# Substitutions in a nanobody against a HicB family protein

A leucine on a loop of this bacterial HicB family protein offers a binder both a greasy side chain and a stretch of backbone to pair with. To one side lie strands, and to the other a helix.

The target sequence is: MSYLKYKGYLGTIEPDLETGELFGKLAFIRDLITYEAETLKALEKAFQESVDGYLESCAELGKSPDQPFKGTFNVRISPELHRKAVLASSNSLNAFVSDAIQEKLMRLGA

The starting nanobody (VHH) is: DVQLVESGGGLVQPGGSLRLSCAASGRTSRLAVMGWFRQAPGKAREFVVAIRTYGGPTDAVSLEGRFTISRDNAKNTVYLQINSLRPEDTAVYYCASNPFYIEDLYGTPEAYRYWGQGTLVTVSS

The predicted pose of the binder on its target:
């Protein structure tokens, strides 16, 4: 899946088969920002304008903009894996999990 | 570019129910949230209920359980159902909307760009 990228934000590219237009939203954040256009080039411009508008609105309202990939996320794993991960970590479960993710990504060629 | 028109206000007896409508027109495809605020005489505008208009789970947040919101995407309209009306519900009810839905600010009037003219609800004592 390809994403539009601008100022650290990712944007989706989605066709609306009923209208024949393209639309999307900022991905991987809790706030909802949407954009639409008739062509891919116009969609990229609309995406960038939506990011700029969002950042400007946050500044005016005194809110820190949501950031994708803050390094904090929730997962569910088996109690057995949870116990083993806790017991295997020396001083930091966070560091253990980070190392495990990095190792897995290296094996996938990331 | 976006216009919001409320309807359905009027005089009701305590304990009654009322359904308000807010029809959106213009460039509505970019709206991310629609909601309702109210303002009693001499008071600040107060959040009542809001709903996402696009994407994600169907999450409505309301002042209390007597207020519910629904939407009809084909008509670009949201409805506010008010049950068990009380005299303190007397207020002008405003529809509001915004191109962004900001999770922490849905109850903040300043986070909404578009506003209707309001519809008066009067609950007799």
């Amino acid at each position: 899946m390809s994403y539009l990228k601008y100022k650290g934000y990712l944007g989706t590219i989605e066709p609306d088969l009923e209208t024949g237009e393209l639309f999307g939203k900022l991905a991987f954040i809790r706030d909802l920002i949407t954009y639409e256009a008739e062509t891919l080039k116009a969609l990229e411009k609309a995406f960038q304008e939506s990011v700029d508008g969002y950042l400007e609105s946050c500044a005016e309202l005194g809110k820190s903009p949501d950031q994708p990939f803050k390094g904090t996320f929730n997962v569910r794993i088996s109690p057995e894996l949870h116990r083993k991960a806790v017991l295997a970590s020396s001083n930091s479960l966070n560091a253990f999990v980070s190392d495990a993710i990095q190792e897995k990504l290296m094996r996938l060629g990331a | 570019d976006v216009q919001l028109v409320e309807s359905g206000g009027g005089l009701v007896q305590p304990g009654g129910s009322l359904r308000l409508s807010c029809a959106a027109s213009g460039r509505t495809s970019r709206l991310a949230v629609m909601g309702w605020f109210r303002q009693a005489p001499g008071k600040a505008r107060e959040f009542v209920v809001a709903i996402r208009t696009y994407g994600g789970p169907t999450d409505a947040v309301s002042l209390e359980g007597r207020f519910t919101i629904s939407r009809d995407n084909a008509k670009n309209t949201v409805y506010l159902q008010i049950n068990s009306l009380r005299p303190e519900d007397t207020a002008v009810y405003y529809c509001a909307s915004n191109p962004f839905y900001i999770e922490d600010l849905y109850g903040t009037p300043e986070a909404y760009r578009y506003w209707g003219q309001g519809t008066l609800v009067t609950v007799s004592s």

All structures and binding effects described here are computed, and none is measured. Residues are numbered sequentially along each chain, without an antibody numbering scheme. Each mutant is compared with the incumbent, the best design so far, which is initially the starting nanobody.

## Y101P

Binder Y101, in CDR3, rests against target L32 and shares a backbone-to-backbone hydrogen bond with it. Can proline take its place?

The substitution is predicted to be strongly deleterious, and no reliable pose emerges. Proline lacks a backbone NH and restricts the loop's shape, so it probably disrupts the pairing.

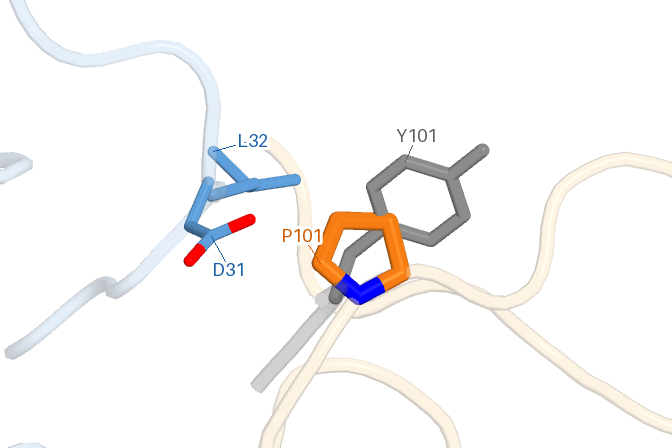
Y101P beside target D31 and L32, with the old side chain gray, the new one orange and target residues blue. Each close-up shows one of several predicted models, with close polar atoms joined by dashes; the text goes by what most predictions agree on, which may be fewer bonds.

## Y54F

In CDR2, binder Y54 lies against target F23 and T34. What happens without its hydroxyl?

The change is predicted to be neutral. Phenylalanine keeps those contacts and also touches target L32, suggesting that the ring is enough for this packing.

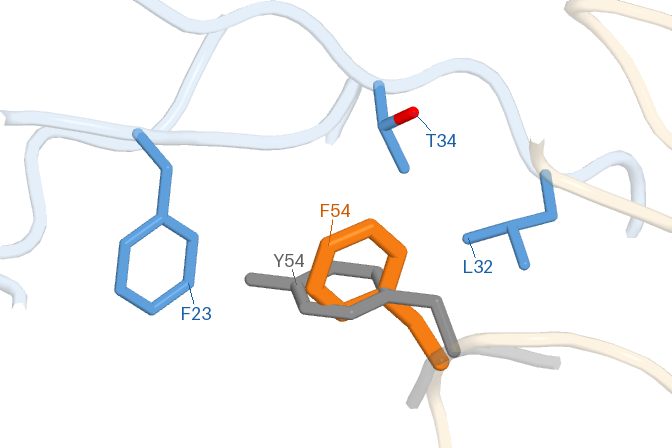
Binder Y54F with target F23, L32 and T34.

## A32L

Binder A32, in CDR1, contacts target L32. How does a larger hydrophobic side chain fare?

It comes out behind in the prediction, with the binding pose uncertain. Leucine's branched, wholly nonpolar end may be a poor match for this spot, though there are no contacts to confirm it.

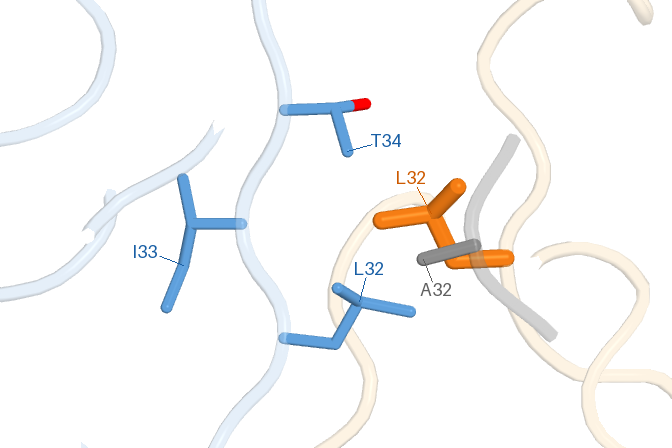
A32L near target L32, I33 and T34.

## A111K

Binder A111, in CDR3, only grazes target L61. What does lysine do here?

It is predicted to diminish binding sharply, and the nanobody has no dependable placement. So faint an original contact does not explain the loss, which might come from disturbing the shape of CDR3.

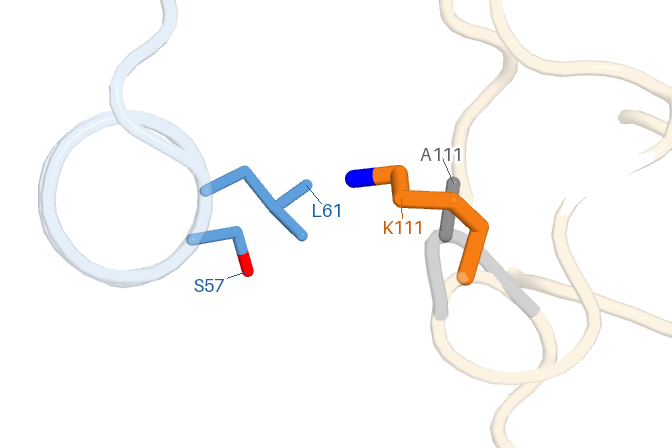
A111K near target S57 and L61.

## I102K

Binder I102, in CDR3, sits against target D31 and K63, an acid and a base. Does a positive charge suit that setting?

Lysine is predicted to be deleterious and leaves the pose unresolved. Repulsion from target K63, or the loss of compact hydrophobic packing, may outweigh any attraction to D31.

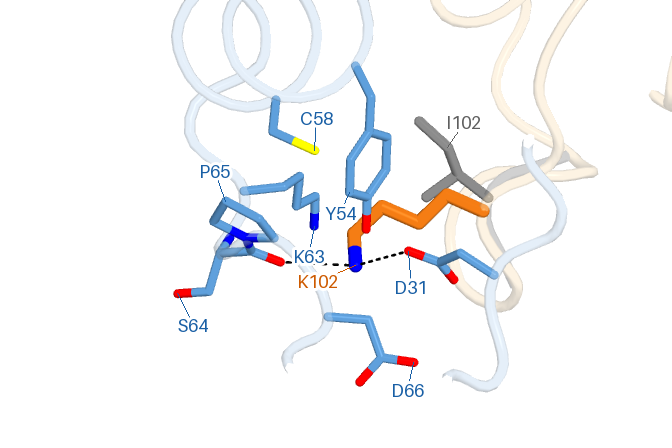
I102K among target residues including D31, Y54, C58 and K63.

## P99W

Binder P99, in CDR3, brushes target L32 and T34. What follows from introducing tryptophan?

The mutant comes out level in the prediction. Tryptophan reaches target I33, S50 and G53, while binder F100 loses contact with target Y54. The gain and loss may cancel, and the starting nanobody remains the incumbent.

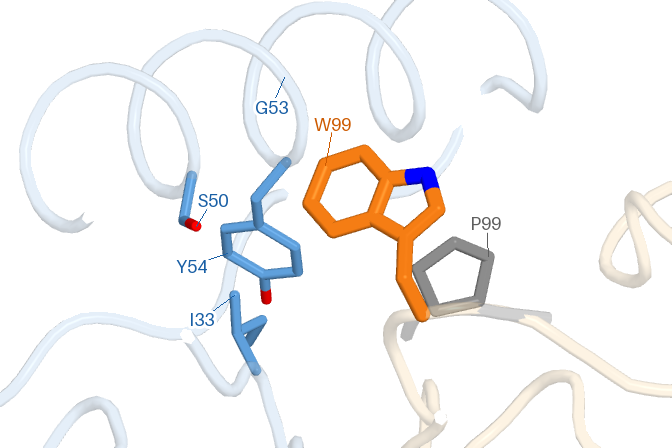
P99W with target I33, S50, G53 and Y54.

## A32N

Binder A32 again gives up the methyl group that meets target L32, this time for an amide. How does asparagine compare?

It is predicted to boost binding greatly, and this mutant becomes the incumbent. Asparagine retains the contact with target L32, adds packing against T34 and hydrogen-bonds to that threonine. Leucine is similar in size but cannot make a side-chain hydrogen bond, so polar complementarity is the likely difference.

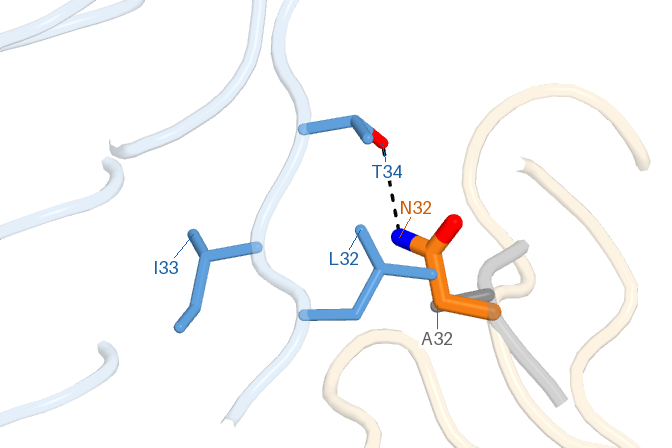
A32N with target L32, I33 and T34.

## I102F

With A32N in place, binder I102 still lies against target D31 and K63. What does an aromatic ring do there?

It comes out ahead in the prediction, giving a new incumbent, A32N/I102F. Phenylalanine leaves target D31 and nestles against target Y54, L61 and K63. Meanwhile, binder D104 loses a salt bridge with target R30 and sits near the like-charged D31. The ring's fit against the helix presumably outweighs these costs, supplying a broad nonpolar face that lysine lacks.

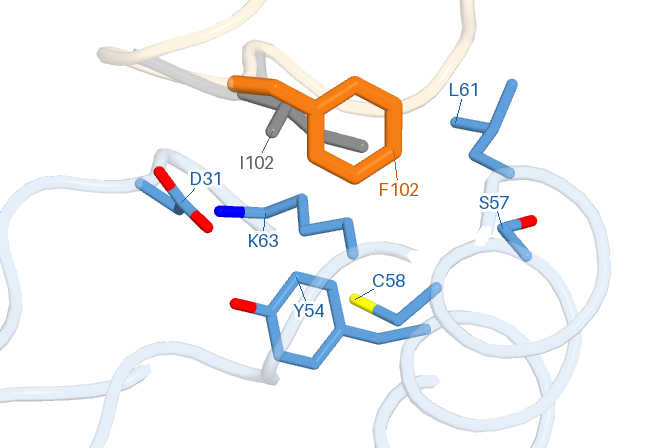
I102F with target D31, Y54, S57, C58, L61 and K63.

## Y101W

Binder Y101 continues to meet target L32 through packing and a backbone hydrogen bond. Does a larger ring matter?

Predicted binding is essentially unchanged. Tryptophan preserves both interactions. Together with the proline result, this suggests that backbone geometry matters more than which aromatic ring is present.

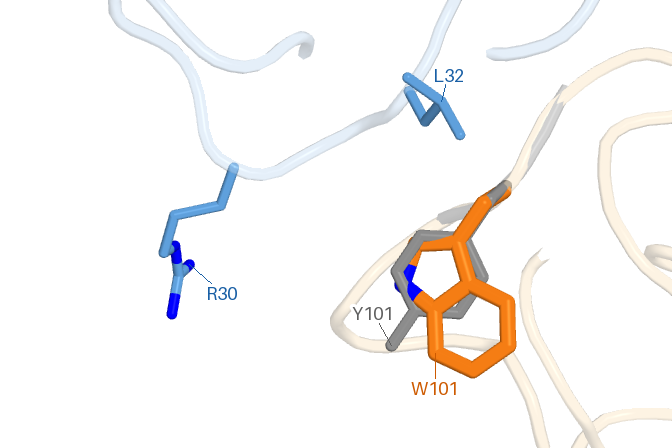
Y101W with target R30 and L32.

## L31I

Binder L31, in CDR1, has no lasting contact with the target. Does moving its branch point have an effect?

The substitution is predicted to be neutral. Isoleucine also stays clear of the target, which probably leaves little to distinguish the isomers.

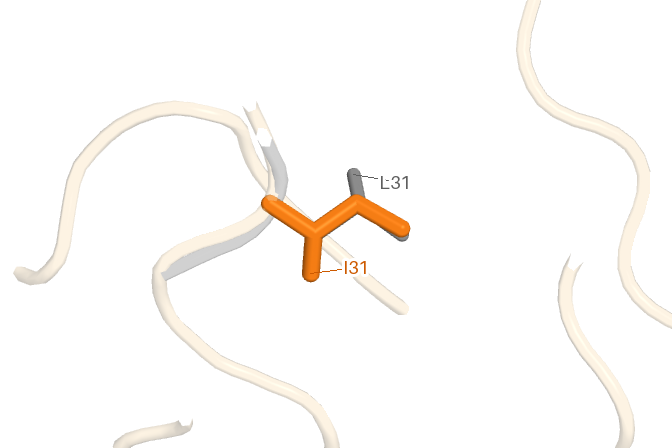
L31I, with no target residue close enough to draw.

## T58D

Binder T58, in CDR2, likewise makes no persistent target contact. What about a negative charge here?

The prediction barely moves. Aspartate finds no steady partner on the target and is presumably too distant to matter.

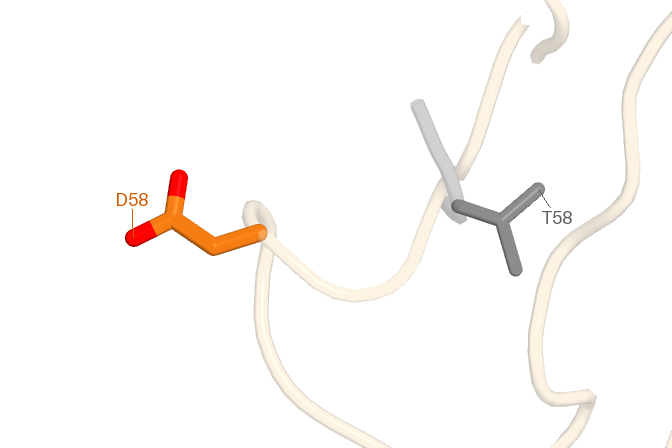
T58D, with the old binder laid onto the new pose and no target residue near enough to show.

## E110R

Binder E110, in CDR3, skims target L61. What does reversing its charge do?

The mutant comes out about even in the prediction. Arginine settles more fully against L61, but this apparently peripheral contact is not enough to displace the incumbent.

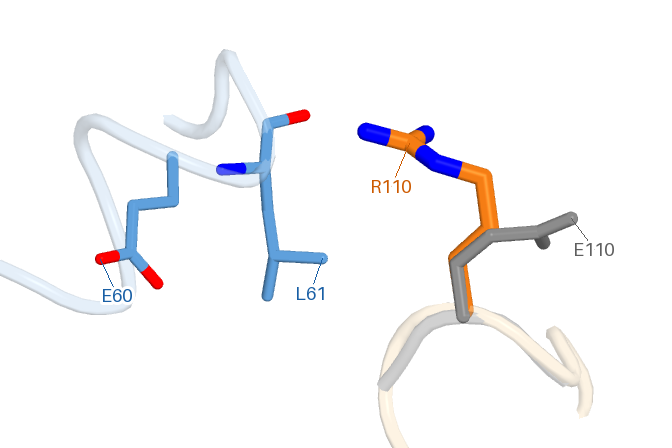
E110R near target E60 and L61.

## E103Y

Binder E103, in CDR3, leans on target R30, forms a salt bridge with it and makes a backbone hydrogen bond to target D31. How does tyrosine handle these partners?

The exchange is predicted to be neutral. Tyrosine packs against and hydrogen-bonds to target R30, and the backbone bond to D31 survives. These interactions seem to compensate for the missing salt bridge.

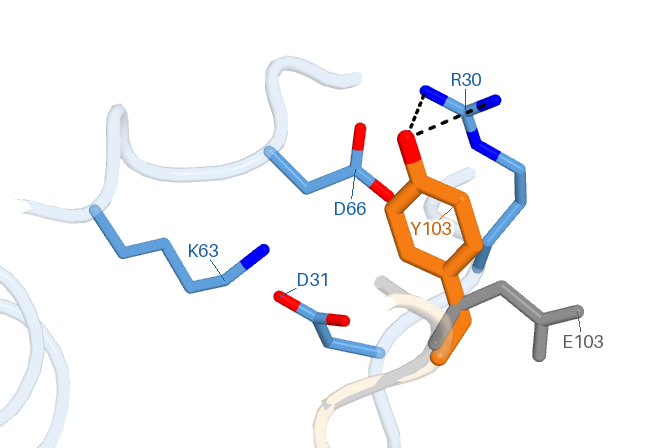
E103Y with target R30, D31, K63 and D66.

## L105M

Binder L105, in CDR3, covers target L61 and K63. How does flexible methionine compare?

Neither comes out ahead in the prediction. Methionine touches the same residues, so either hydrophobic side chain appears adequate.

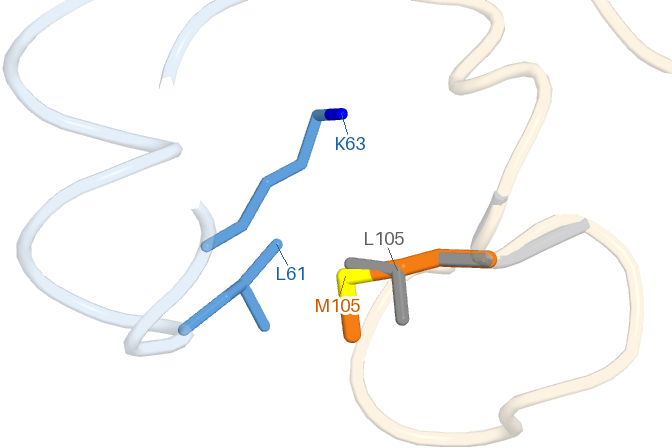
L105M against target L61 and K63.

## R30G

Binder R30, in CDR1, has only a glancing contact with target E36 in the incumbent. What if its side chain is removed?

The effect is predicted to be neutral. Glycine just brushes target T34, and the arginine seems to have contributed little despite the nearby acid.

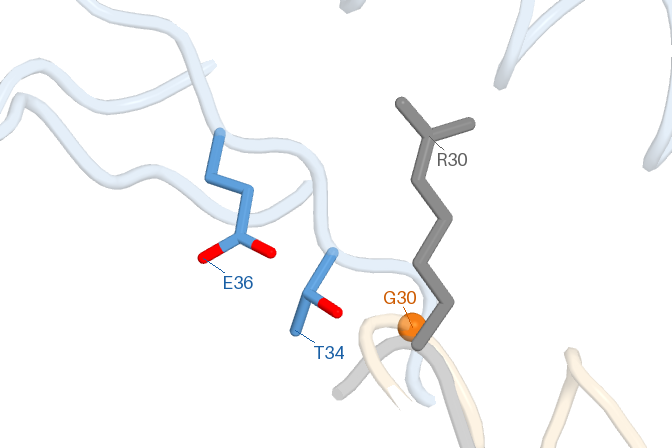
Binder R30G near target T34 and E36.

## F100W

Binder F100, in CDR3, fits against target I33, G53, Y54 and S57. What does tryptophan make of this surface?

It is predicted to diminish binding, so the incumbent stays. Tryptophan touches the same residues, and the contacts alone do not explain the drop. Its larger ring may fit less comfortably between loop and helix.

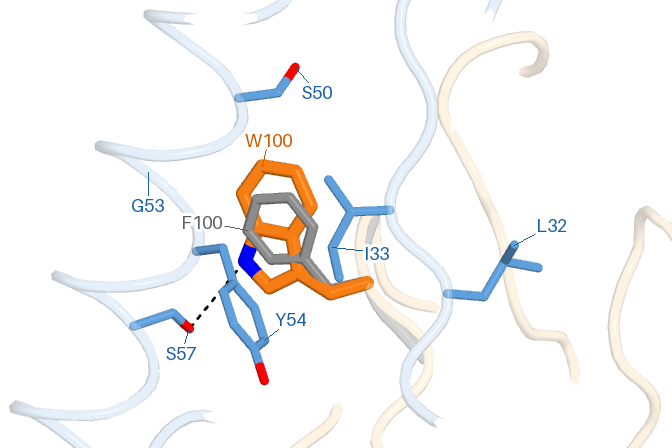
F100W with target L32, I33, S50, G53, Y54 and S57.

## The resulting design

The best design overall is A32N/I102F, which comes out far ahead of the starting nanobody in the prediction and has a confidently modelled interface.

Its sequence is: DVQLVESGGGLVQPGGSLRLSCAASGRTSRLNVMGWFRQAPGKAREFVVAIRTYGGPTDAVSLEGRFTISRDNAKNTVYLQINSLRPEDTAVYYCASNPFYFEDLYGTPEAYRYWGQGTLVTVSS

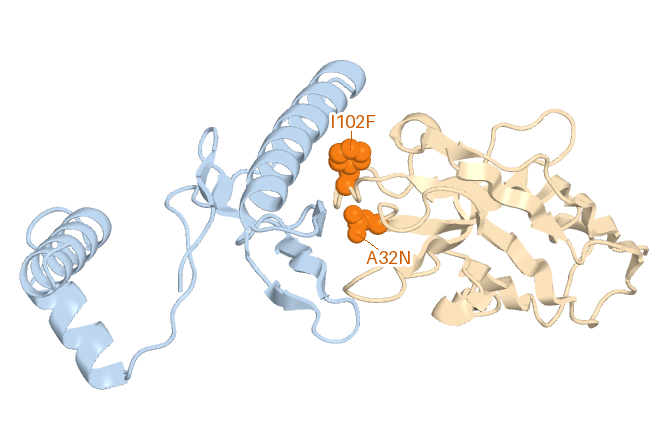
The whole final complex, with the target pale blue, the binder pale orange and the side chains that differ from the start as orange spheres.

## What this target wants

The predictions favor a CDR3 that pairs with the target's loop while laying hydrophobic side chains against its helix. Phenylalanine suits binder position 100, against target I33, G53, Y54 and S57, and position 102, against target Y54, L61 and K63. Between them, tyrosine or tryptophan at 101 preserves the backbone bond to target L32. Glutamate or tyrosine at 103 engages target R30 and D31, and leucine or methionine at 105 covers target L61 and K63. Binder D104 forms a salt bridge with K63, though its importance is untested.

Toward the strands, the predictions favor asparagine at binder position 32, hydrogen-bonded to target T34, and accept tyrosine or phenylalanine at binder position 54. Binder S29, also untested, hydrogen-bonds to target E36. The substitutions tried at binder positions 30, 31, 58, 99 and 110 make little predicted difference.

The predictions disfavor proline at 101 and lysine at 111 most strongly, followed by leucine at 32, lysine at 102 and tryptophan at 100. They favor matching the shape and polarity of each patch over simply adding bulk or charge.